# Fitting a minibinder to a ribonuclease P protein

A surface that mixes exposed aromatic rings, charged side chains and open backbone poses a chemical problem: a binder must cover the nonpolar parts without leaving polar groups buried and unpaired. Here that surface belongs to the ribonuclease P protein component from Candidatus Uhrbacteria.

Target sequence: MLTRPHRLTATKDIEKVWKRGHYFSTPVFGLKILRTGAPVSRFAVVAGLQVHKRAVKRNLAKRRIREALRKHIMSIAPGFDSVITARAPIVGKSYAEIEETLVWALHKVGLLI

Starting 70-residue minibinder: QEEEEEDYESGEEQMLSILRELDPDQWAEVRERLKERMGMSEEEVEEVLGNWSEDNLMKIFLVVMDVDEQ

Modelled complex:
Amino acid sequence: MLTRPHRLTATKDIEKVWKRGHYFSTPVFGLKILRTGAPVSRFAVVAGLQVHKRAVKRNLAKRRIREALRKHIMSIAPGFDSVITARAPIVGKSYAEIEETLVWALHKVGLLI
Amino acid sequence: QEEEEEDYESGEEQMLSILRELDPDQWAEVRERLKERMGMSEEEVEEVLGNWSEDNLMKIFLVVMDVDEQ
Repeated sequence: MLTRPHRLTATKDIEKVWKRGHYFSTPVFGLKILRTGAPVSRFAVVAGLQVHKRAVKRNLAKRRIREALRKHIMSIAPGFDSVITARAPIVGKSYAEIEETLVWALHKVGLLI
Repeated sequence: QEEEEEDYESGEEQMLSILRELDPDQWAEVRERLKERMGMSEEEVEEVLGNWSEDNLMKIFLVVMDVDEQ
């Protein structure tokens, strides 16, 4: 689980990221990024109905993405709110594959220090 | 052909892409969530689902994505 300062939780803030954020797609998740200028970057991880019919599978996907974020949080630049949206192909991936994709995506969008 | 600009999906295009993937059982769940979480009547649900304005699309998307998480 992400530490409290890095959690994006307010629905209005999440809507703002979805409406106004810059989109980057990977095969296993999408990433919406909004510059906020705040001293700490925050993340919301979501896995909608389209990911899998069973909640256990959706929750596992969210947990794995959050764990990968937590592992790399010290390498992430401040000043952004981001929403990571799981896609159905994530269900068949290993944790290592999810982590590698996340690090690659963060690098591509300029969020890695 | 010129190189295509990398597609930036607008928020609306991203939402539509995800909604197209839902099957009828998942749409039934969307209807229940609109009633339960947003307090909509049956008439209001049919209006929202029948008229995908930007605001209605956001309401649908929020219940699909189940943003109430920790």

All structures are modeled, so every effect on binding should be read as a prediction.

Initially, binder helix 4 lies against target Glu15, Trp18 and Val46, helix 2 meets target Leu49, and helix 1 reaches target Tyr23, Lys32 and Gln50. Edits are always in the binder. Each mutant is built from and compared with the baseline, the best design so far.

## Glu9→Gln, Glu29→Asp, Arg33→Glu

This mutant is predicted to be strongly deleterious. In the baseline, binder Glu9 touches target Tyr23, while binder Glu29 and Arg33 lie against target Leu49. Reversing the charge at position 33 might seem attractive with target Arg58 nearby, but the mutant has no reliable bound model, and the responsible edit is unknown.

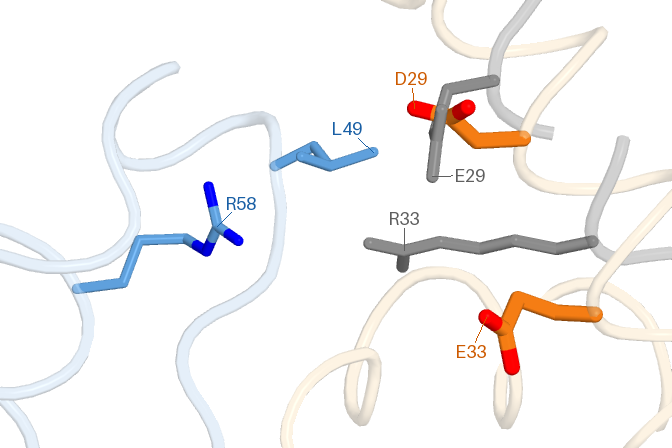
Glu29→Asp and Arg33→Glu near target Leu49 and Arg58, with old side chains gray, new ones orange and target residues blue. Dashes in these pictures mark polar contacts in a single prediction; the description keeps to bonds found in a majority of the models.

## Arg33→Tyr

Predicted binding is much weaker with this edit alone. Tyrosine removes the like charge near target Arg58, yet the binder can no longer be placed with confidence. Arginine's contact with target Leu49, or its role within the binder, may outweigh any repulsion.

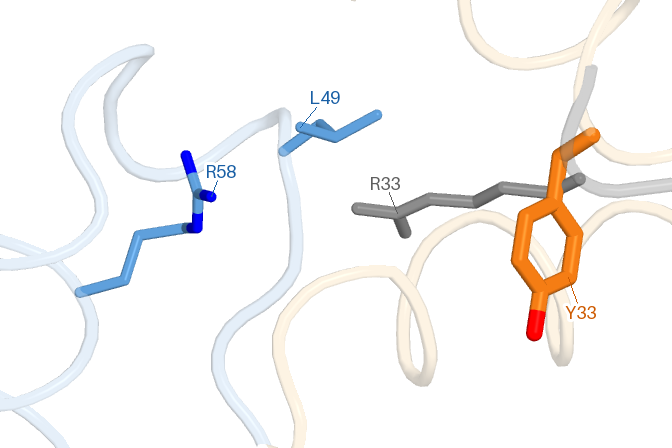
Arg33→Tyr near target Leu49 and Arg58.

## Val67→Ile

The edit is predicted to be neutral and is not kept. Valine touches target Trp18, whereas isoleucine meets target Ile14 and Val46. Binder Gln14 and Met15 gain contact with target Trp18 as binder Leu62 and Met65 lose it, suggesting an even trade.

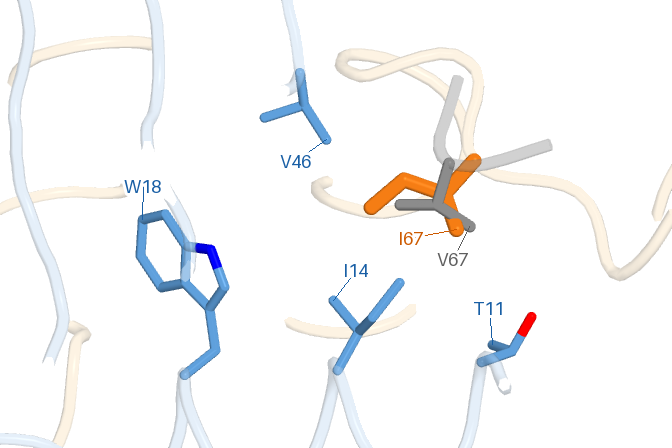
Val67→Ile with target Thr11, Ile14, Trp18 and Val46.

## Gln26→Thr, Phe61→Tyr, Gln70→Arg

Together these make predicted binding far weaker. Binder Gln26 originally hydrogen-bonds to the backbone of target Leu49, Phe61 rests on target Trp18, and Gln70 grazes target Arg7 and Arg66. Shorter reach, an added hydroxyl or charge repulsion could each hurt, but there is no dependable pose to distinguish them.

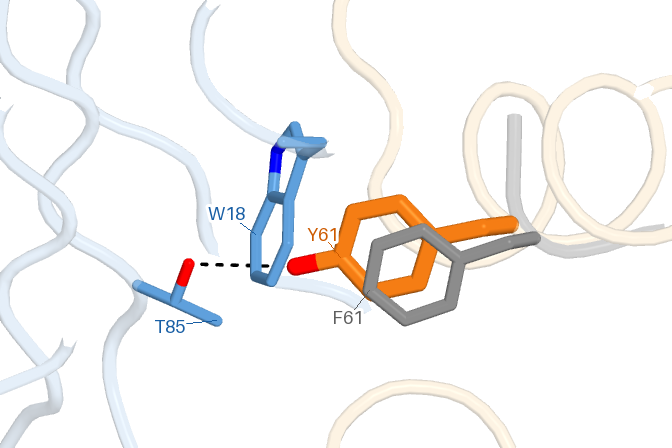
Phe61→Tyr beside target Trp18 and Thr85.

## Gln14→Trp, Val64→Leu

Predicted binding is essentially unchanged, so the baseline stands. Binder Trp14 retains target Tyr23 and Lys32 as partners and adds target Trp18 and Thr85. Binder Leu64 preserves the backbone hydrogen bond to target Leu49 and also presses against it. Extra packing brings no evident benefit here.

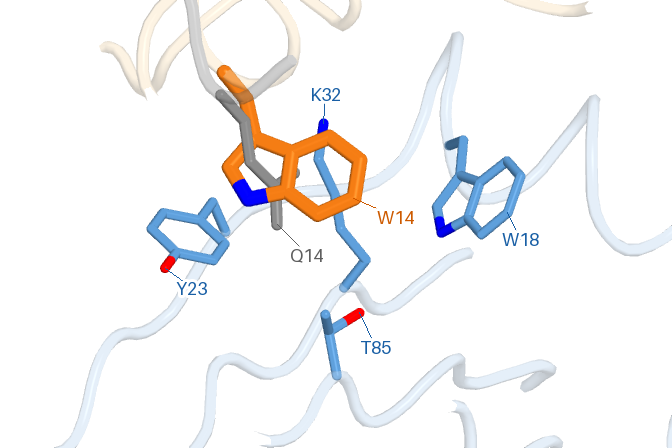
Gln14→Trp among target Trp18, Tyr23, Lys32 and Thr85.

## Gln14→Asn, Met65→Phe, Gln70→Lys

This combination is predicted to be neutral and is set aside. Binder Asn14 hydrogen-bonds to target Tyr23 but no longer reaches target Lys32. Phenylalanine meets the same target residues as methionine (Trp18, Val46, Gly48 and Thr85), suggesting room for either hydrophobic shape. Binder Lys70 finds no lasting partner.

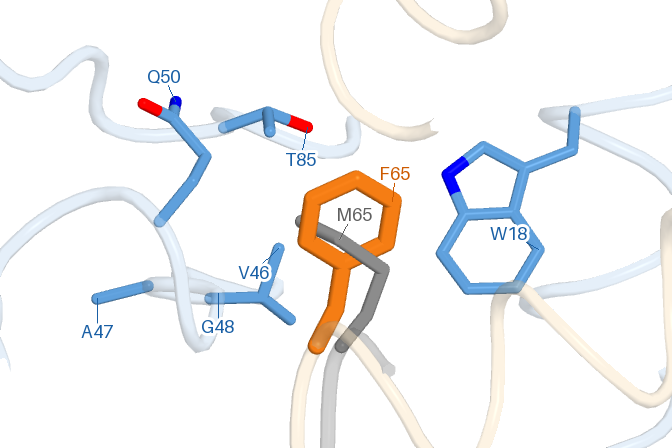
Met65→Phe with target Trp18, Val46, Gly48 and Thr85.

## Glu4→Tyr, Gly11→Ser

The pair is predicted to be beneficial and becomes the baseline. Binder Glu4 has no stable contact, whereas tyrosine settles on target Phe24. Where glycine only brushes the surface, binder Ser11 hydrogen-bonds to target Lys32 and the backbone of target Trp18 and Lys19. Aromatic packing and a small, well-placed hydroxyl may both contribute.

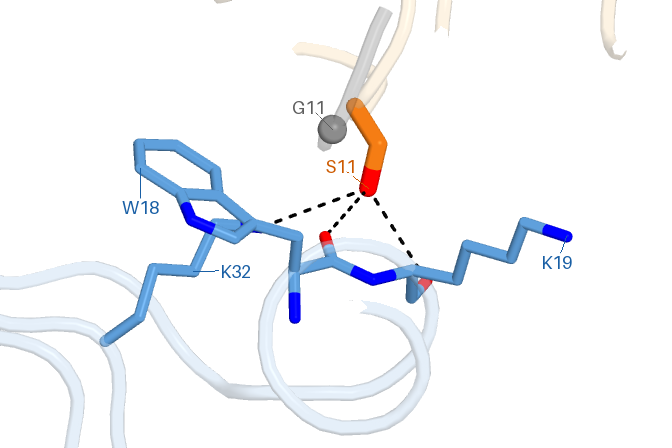
Gly11→Ser beside target Trp18, Lys19 and Lys32.

## Glu5→Gly, Asp7→Ser, Glu69→Pro

Predicted binding is stronger, and all three edits carry forward. Previously unengaged, binder position 5 now pairs backbone to backbone with target Ser25. Position 7 adds the same kind of hydrogen bond to its packing on target Tyr23, and binder Glu6 bonds to target His22. The smaller residues may let the loop align with the target strand. Position 69 has no persistent contact just before or after this change.

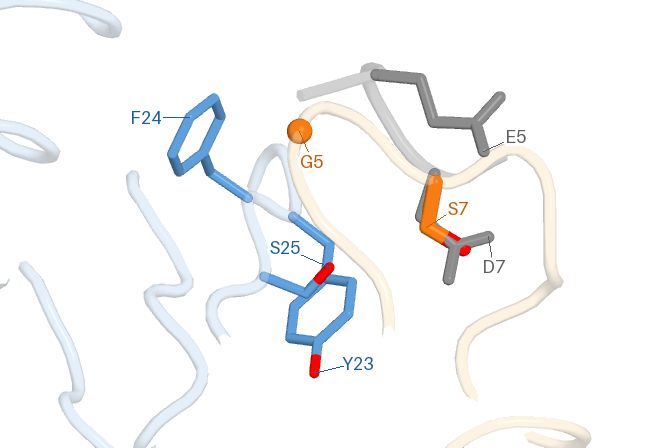
Glu5→Gly and Asp7→Ser along target Tyr23, Phe24 and Ser25.

## Glu6→Arg, Ser7→Tyr, Arg33→Tyr

The predicted effect is severely deleterious. The edits replace the binder residues that meet target His22, Tyr23 and Leu49, respectively, and no trustworthy pose emerges. Because Arg33→Tyr is damaging alone in the starting design, this says little about the two loop edits.

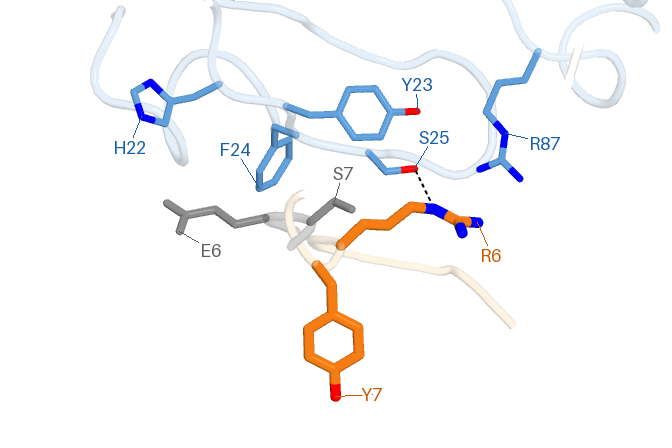
Glu6→Arg and Ser7→Tyr near target His22, Tyr23, Phe24, Ser25 and Arg87.

## Glu2→Thr, Gln26→Glu, Met58→His

Binding is predicted to be far weaker. Binder position 26 trades its hydrogen bond to the backbone of target Leu49 for a salt bridge with target Lys53; glutamate lacks glutamine's amide donor, which may matter. Binder His58 keeps methionine's contacts with target Glu15 and Lys19, and Thr2 skims target Ser25. Binder Glu3 and Ser7 also lose backbone hydrogen bonds to the target strand, another possible cause.

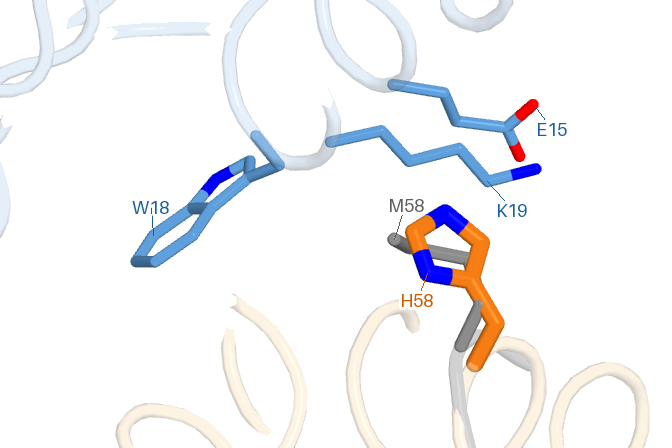
Met58→His beside target Glu15, Trp18 and Lys19.

## Val67→Ala

Alanine is predicted to be neutral, and valine stays. The residue moves from target Ile14 to target Gly48, Leu49 and Arg58, while binder Asp68 gains a salt bridge to that arginine. The tail seems to have alternative placements of similar value.

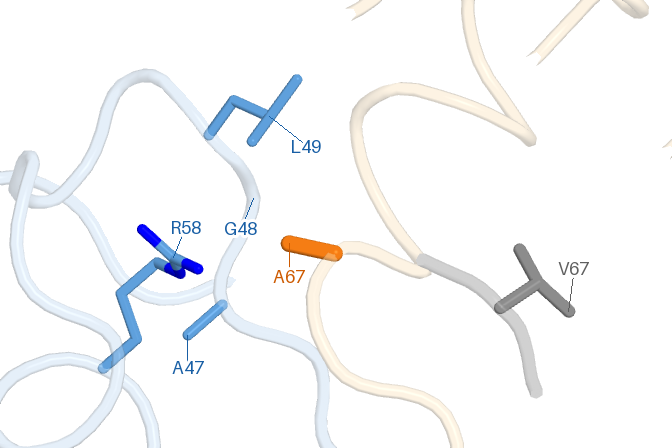
Val67→Ala near target Ala47, Gly48, Leu49 and Arg58, with the old binder overlaid on the new pose.

## Glu21→Gln

This single edit strengthens predicted binding and joins the baseline. Both side chains lie against target Gln50, and elsewhere binder Ser11 gains packing on target Trp18. A neutral amide may be easier to shield from water than a carboxylate, though the contacts do not clearly explain the gain.

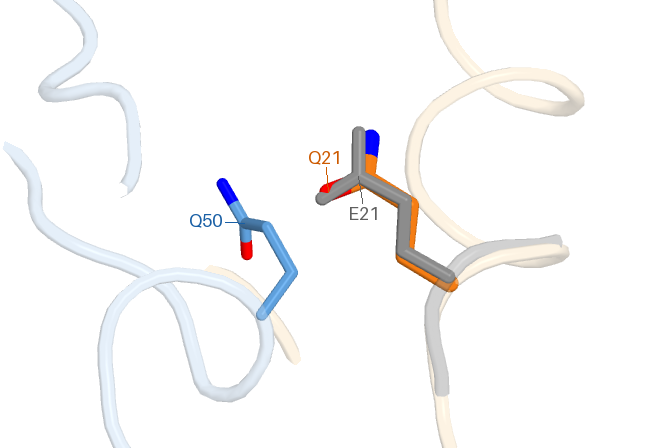
Glu21→Gln against target Gln50.

## Glu3→Pro, Pro24→Gly

Little changes in predicted binding, and neither edit is retained. The backbone at binder position 3 switches its hydrogen bond from target Thr26 to Ser25, while binder Tyr4 exchanges target Trp104 for Thr26. These swaps may cancel. Binder position 24 remains off the interface.

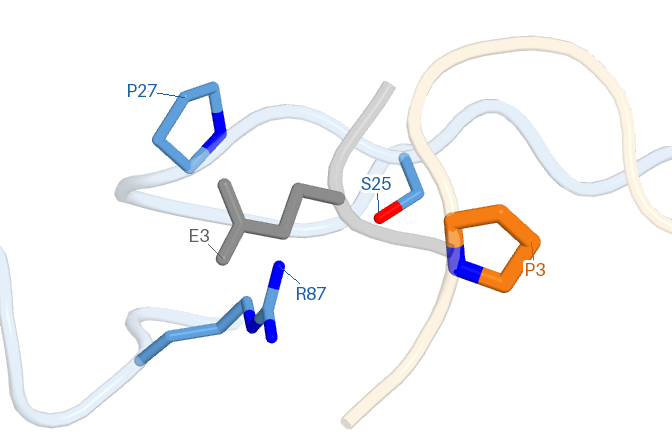
Glu3→Pro near target Ser25, Pro27 and Arg87.

## Ser11→Trp, Leu22→Met, Val67→Phe

This mutant is predicted to be deleterious. Binder Trp11 extends serine's contact with target Trp18 to Lys19, Met22 keeps target Leu49 and Gln50, and Phe67 meets target Ile14 and Val46 more fully. However, binder Leu62 loses target Glu15 and binder Met65 loses target Gly48, so the added bulk may displace helix 4.

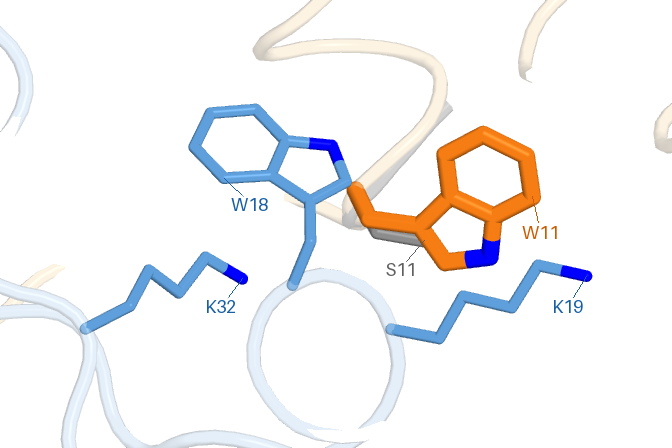
Ser11→Trp beside target Trp18, Lys19 and Lys32.

## Glu2→Asn, Gln14→Ile, Val67→Ile

Stronger predicted binding makes this the new baseline. Binder position 14 gives up a hydrogen bond to target Lys32 and now lies against both target Trp18 and Tyr23, a natural setting for isoleucine. Binder Ile67 firms up valine's marginal contact with target Ile14 and Val46, while position 2 loses its backbone bond to target Ser25. Val67→Ile alone is neutral in the starting design, so Ile14 is a plausible contributor, but it is not isolated.

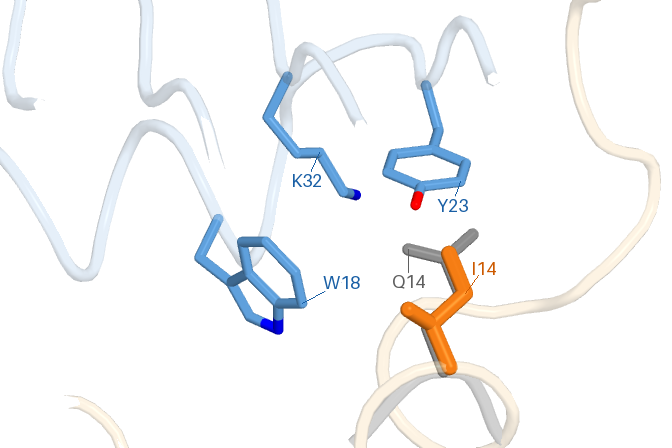
Gln14→Ile with target Trp18, Tyr23 and Lys32.

## Tyr4→Gln, Ile18→Val, Asp23→Ser

Predicted binding weakens. Binder position 4 loses its packing on target Phe24 and Lys108, and position 23 loses its salt bridge to target Lys53. Binder Val18 still reaches target Gln50. Either lost interaction could account for the decline.

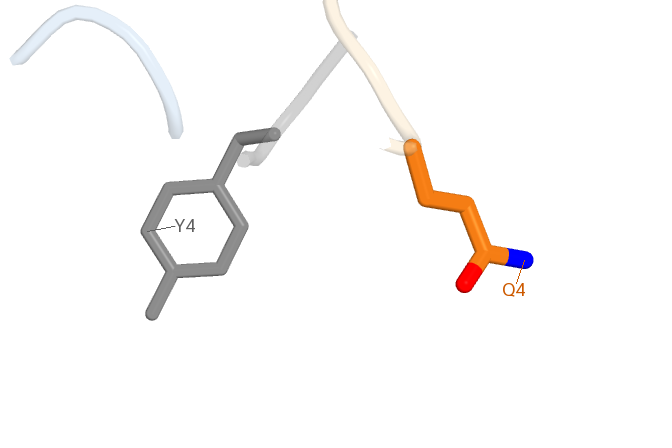
Tyr4→Gln, with the old binder overlaid on the new pose and no target residue close enough to draw.

## Lys35→Val

The prediction is neutral, and lysine remains. Neither side chain at this helix 2 position engages the target consistently, which fits the lack of effect.

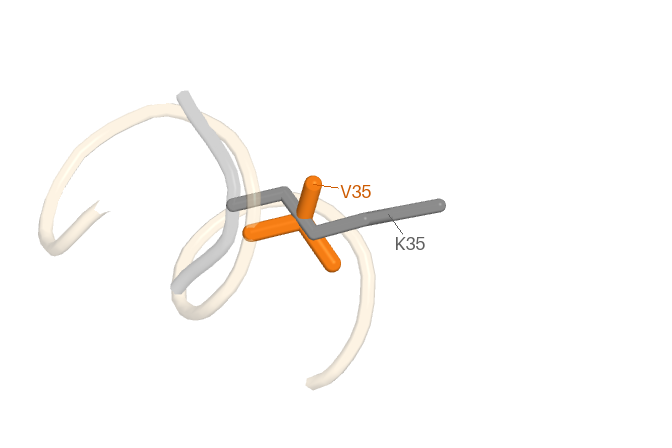
Lys35→Val, with no target residue near enough to show.

## Ile18→Arg, Phe61→Pro

These edits are predicted to be highly deleterious. Binder Ile18 normally rests on target Gln50 and Phe61 on target Trp18, but the mutant yields no credible complex. Proline removes an aromatic ring and may disrupt helix 4, while arginine brings charge to a packing position. Their effects cannot be separated.

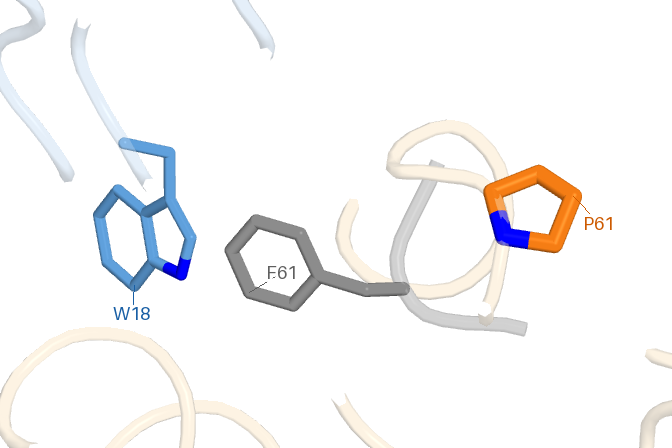
Phe61→Pro beside target Trp18, with the mutant overlaid on the earlier design's pose.

## Asp25→Glu, Glu43→Ala

Predicted binding stays about level, leaving the baseline in place. Binder Glu25 just reaches target Lys53, where aspartate has no sustained contact. Position 43, in binder helix 3, engages the target in neither form.

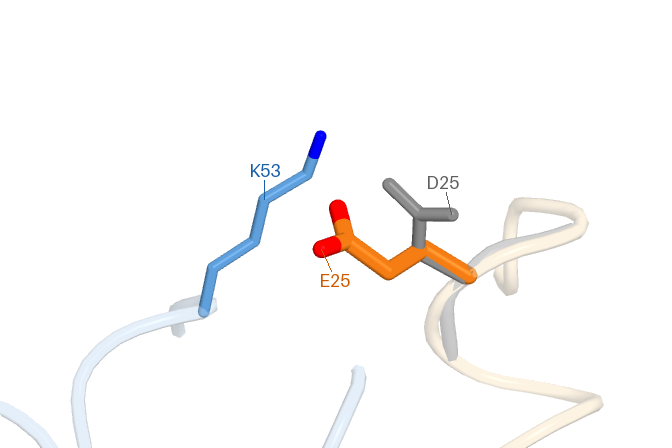
Asp25→Glu near target Lys53.

## The resulting design

The best design carries Glu2→Asn, Glu4→Tyr, Glu5→Gly, Asp7→Ser, Gly11→Ser, Gln14→Ile, Glu21→Gln, Val67→Ile and Glu69→Pro. Its predicted binding is far stronger than the starting design's, and its interface is modeled with confidence.

Final sequence: QNEYGESYESSEEIMLSILRQLDPDQWAEVRERLKERMGMSEEEVEEVLGNWSEDNLMKIFLVVMDIDPQ

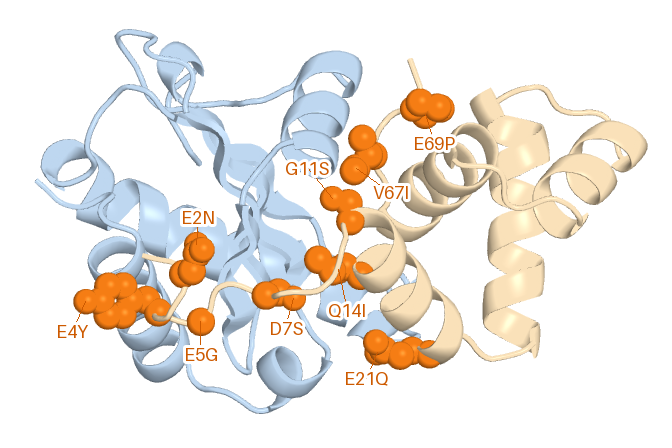
The final complex, with the target pale blue, the binder pale orange and side chains that differ from the start as orange spheres.

## What this target wants

Along the target strand from His22 to Ser25, the predictions favor backbone pairing through small residues at binder positions 5 and 7. These are accompanied by binder Glu6 on target His22 and an aromatic ring at position 4 on target Phe24.

Around target Trp18, they favor a small hydrogen-bonding serine at binder position 11 and hydrophobic packing from binder Ile14, Met15 and Phe61. Nonpolar residues at binder positions 65 and 67 cover target Val46 and tolerate some variation in shape.

Near target Leu49 and Gln50, the favored binder has neutral amides at positions 21 and 26, aliphatic residues at 18 and 22, and arginine at 33. The backbone of binder Val64 bonds to target Leu49, and binder Asp23 pairs with target Lys53.

The models argue against replacing binder Arg33 merely to relieve charge repulsion. More tentatively, since these edits come in groups, they disfavor bulk at position 11, proline at 61, charge at 18, and loss of the Tyr4 ring, Asp23 charge or Gln26 amide. Added contact alone does not ensure stronger predicted binding.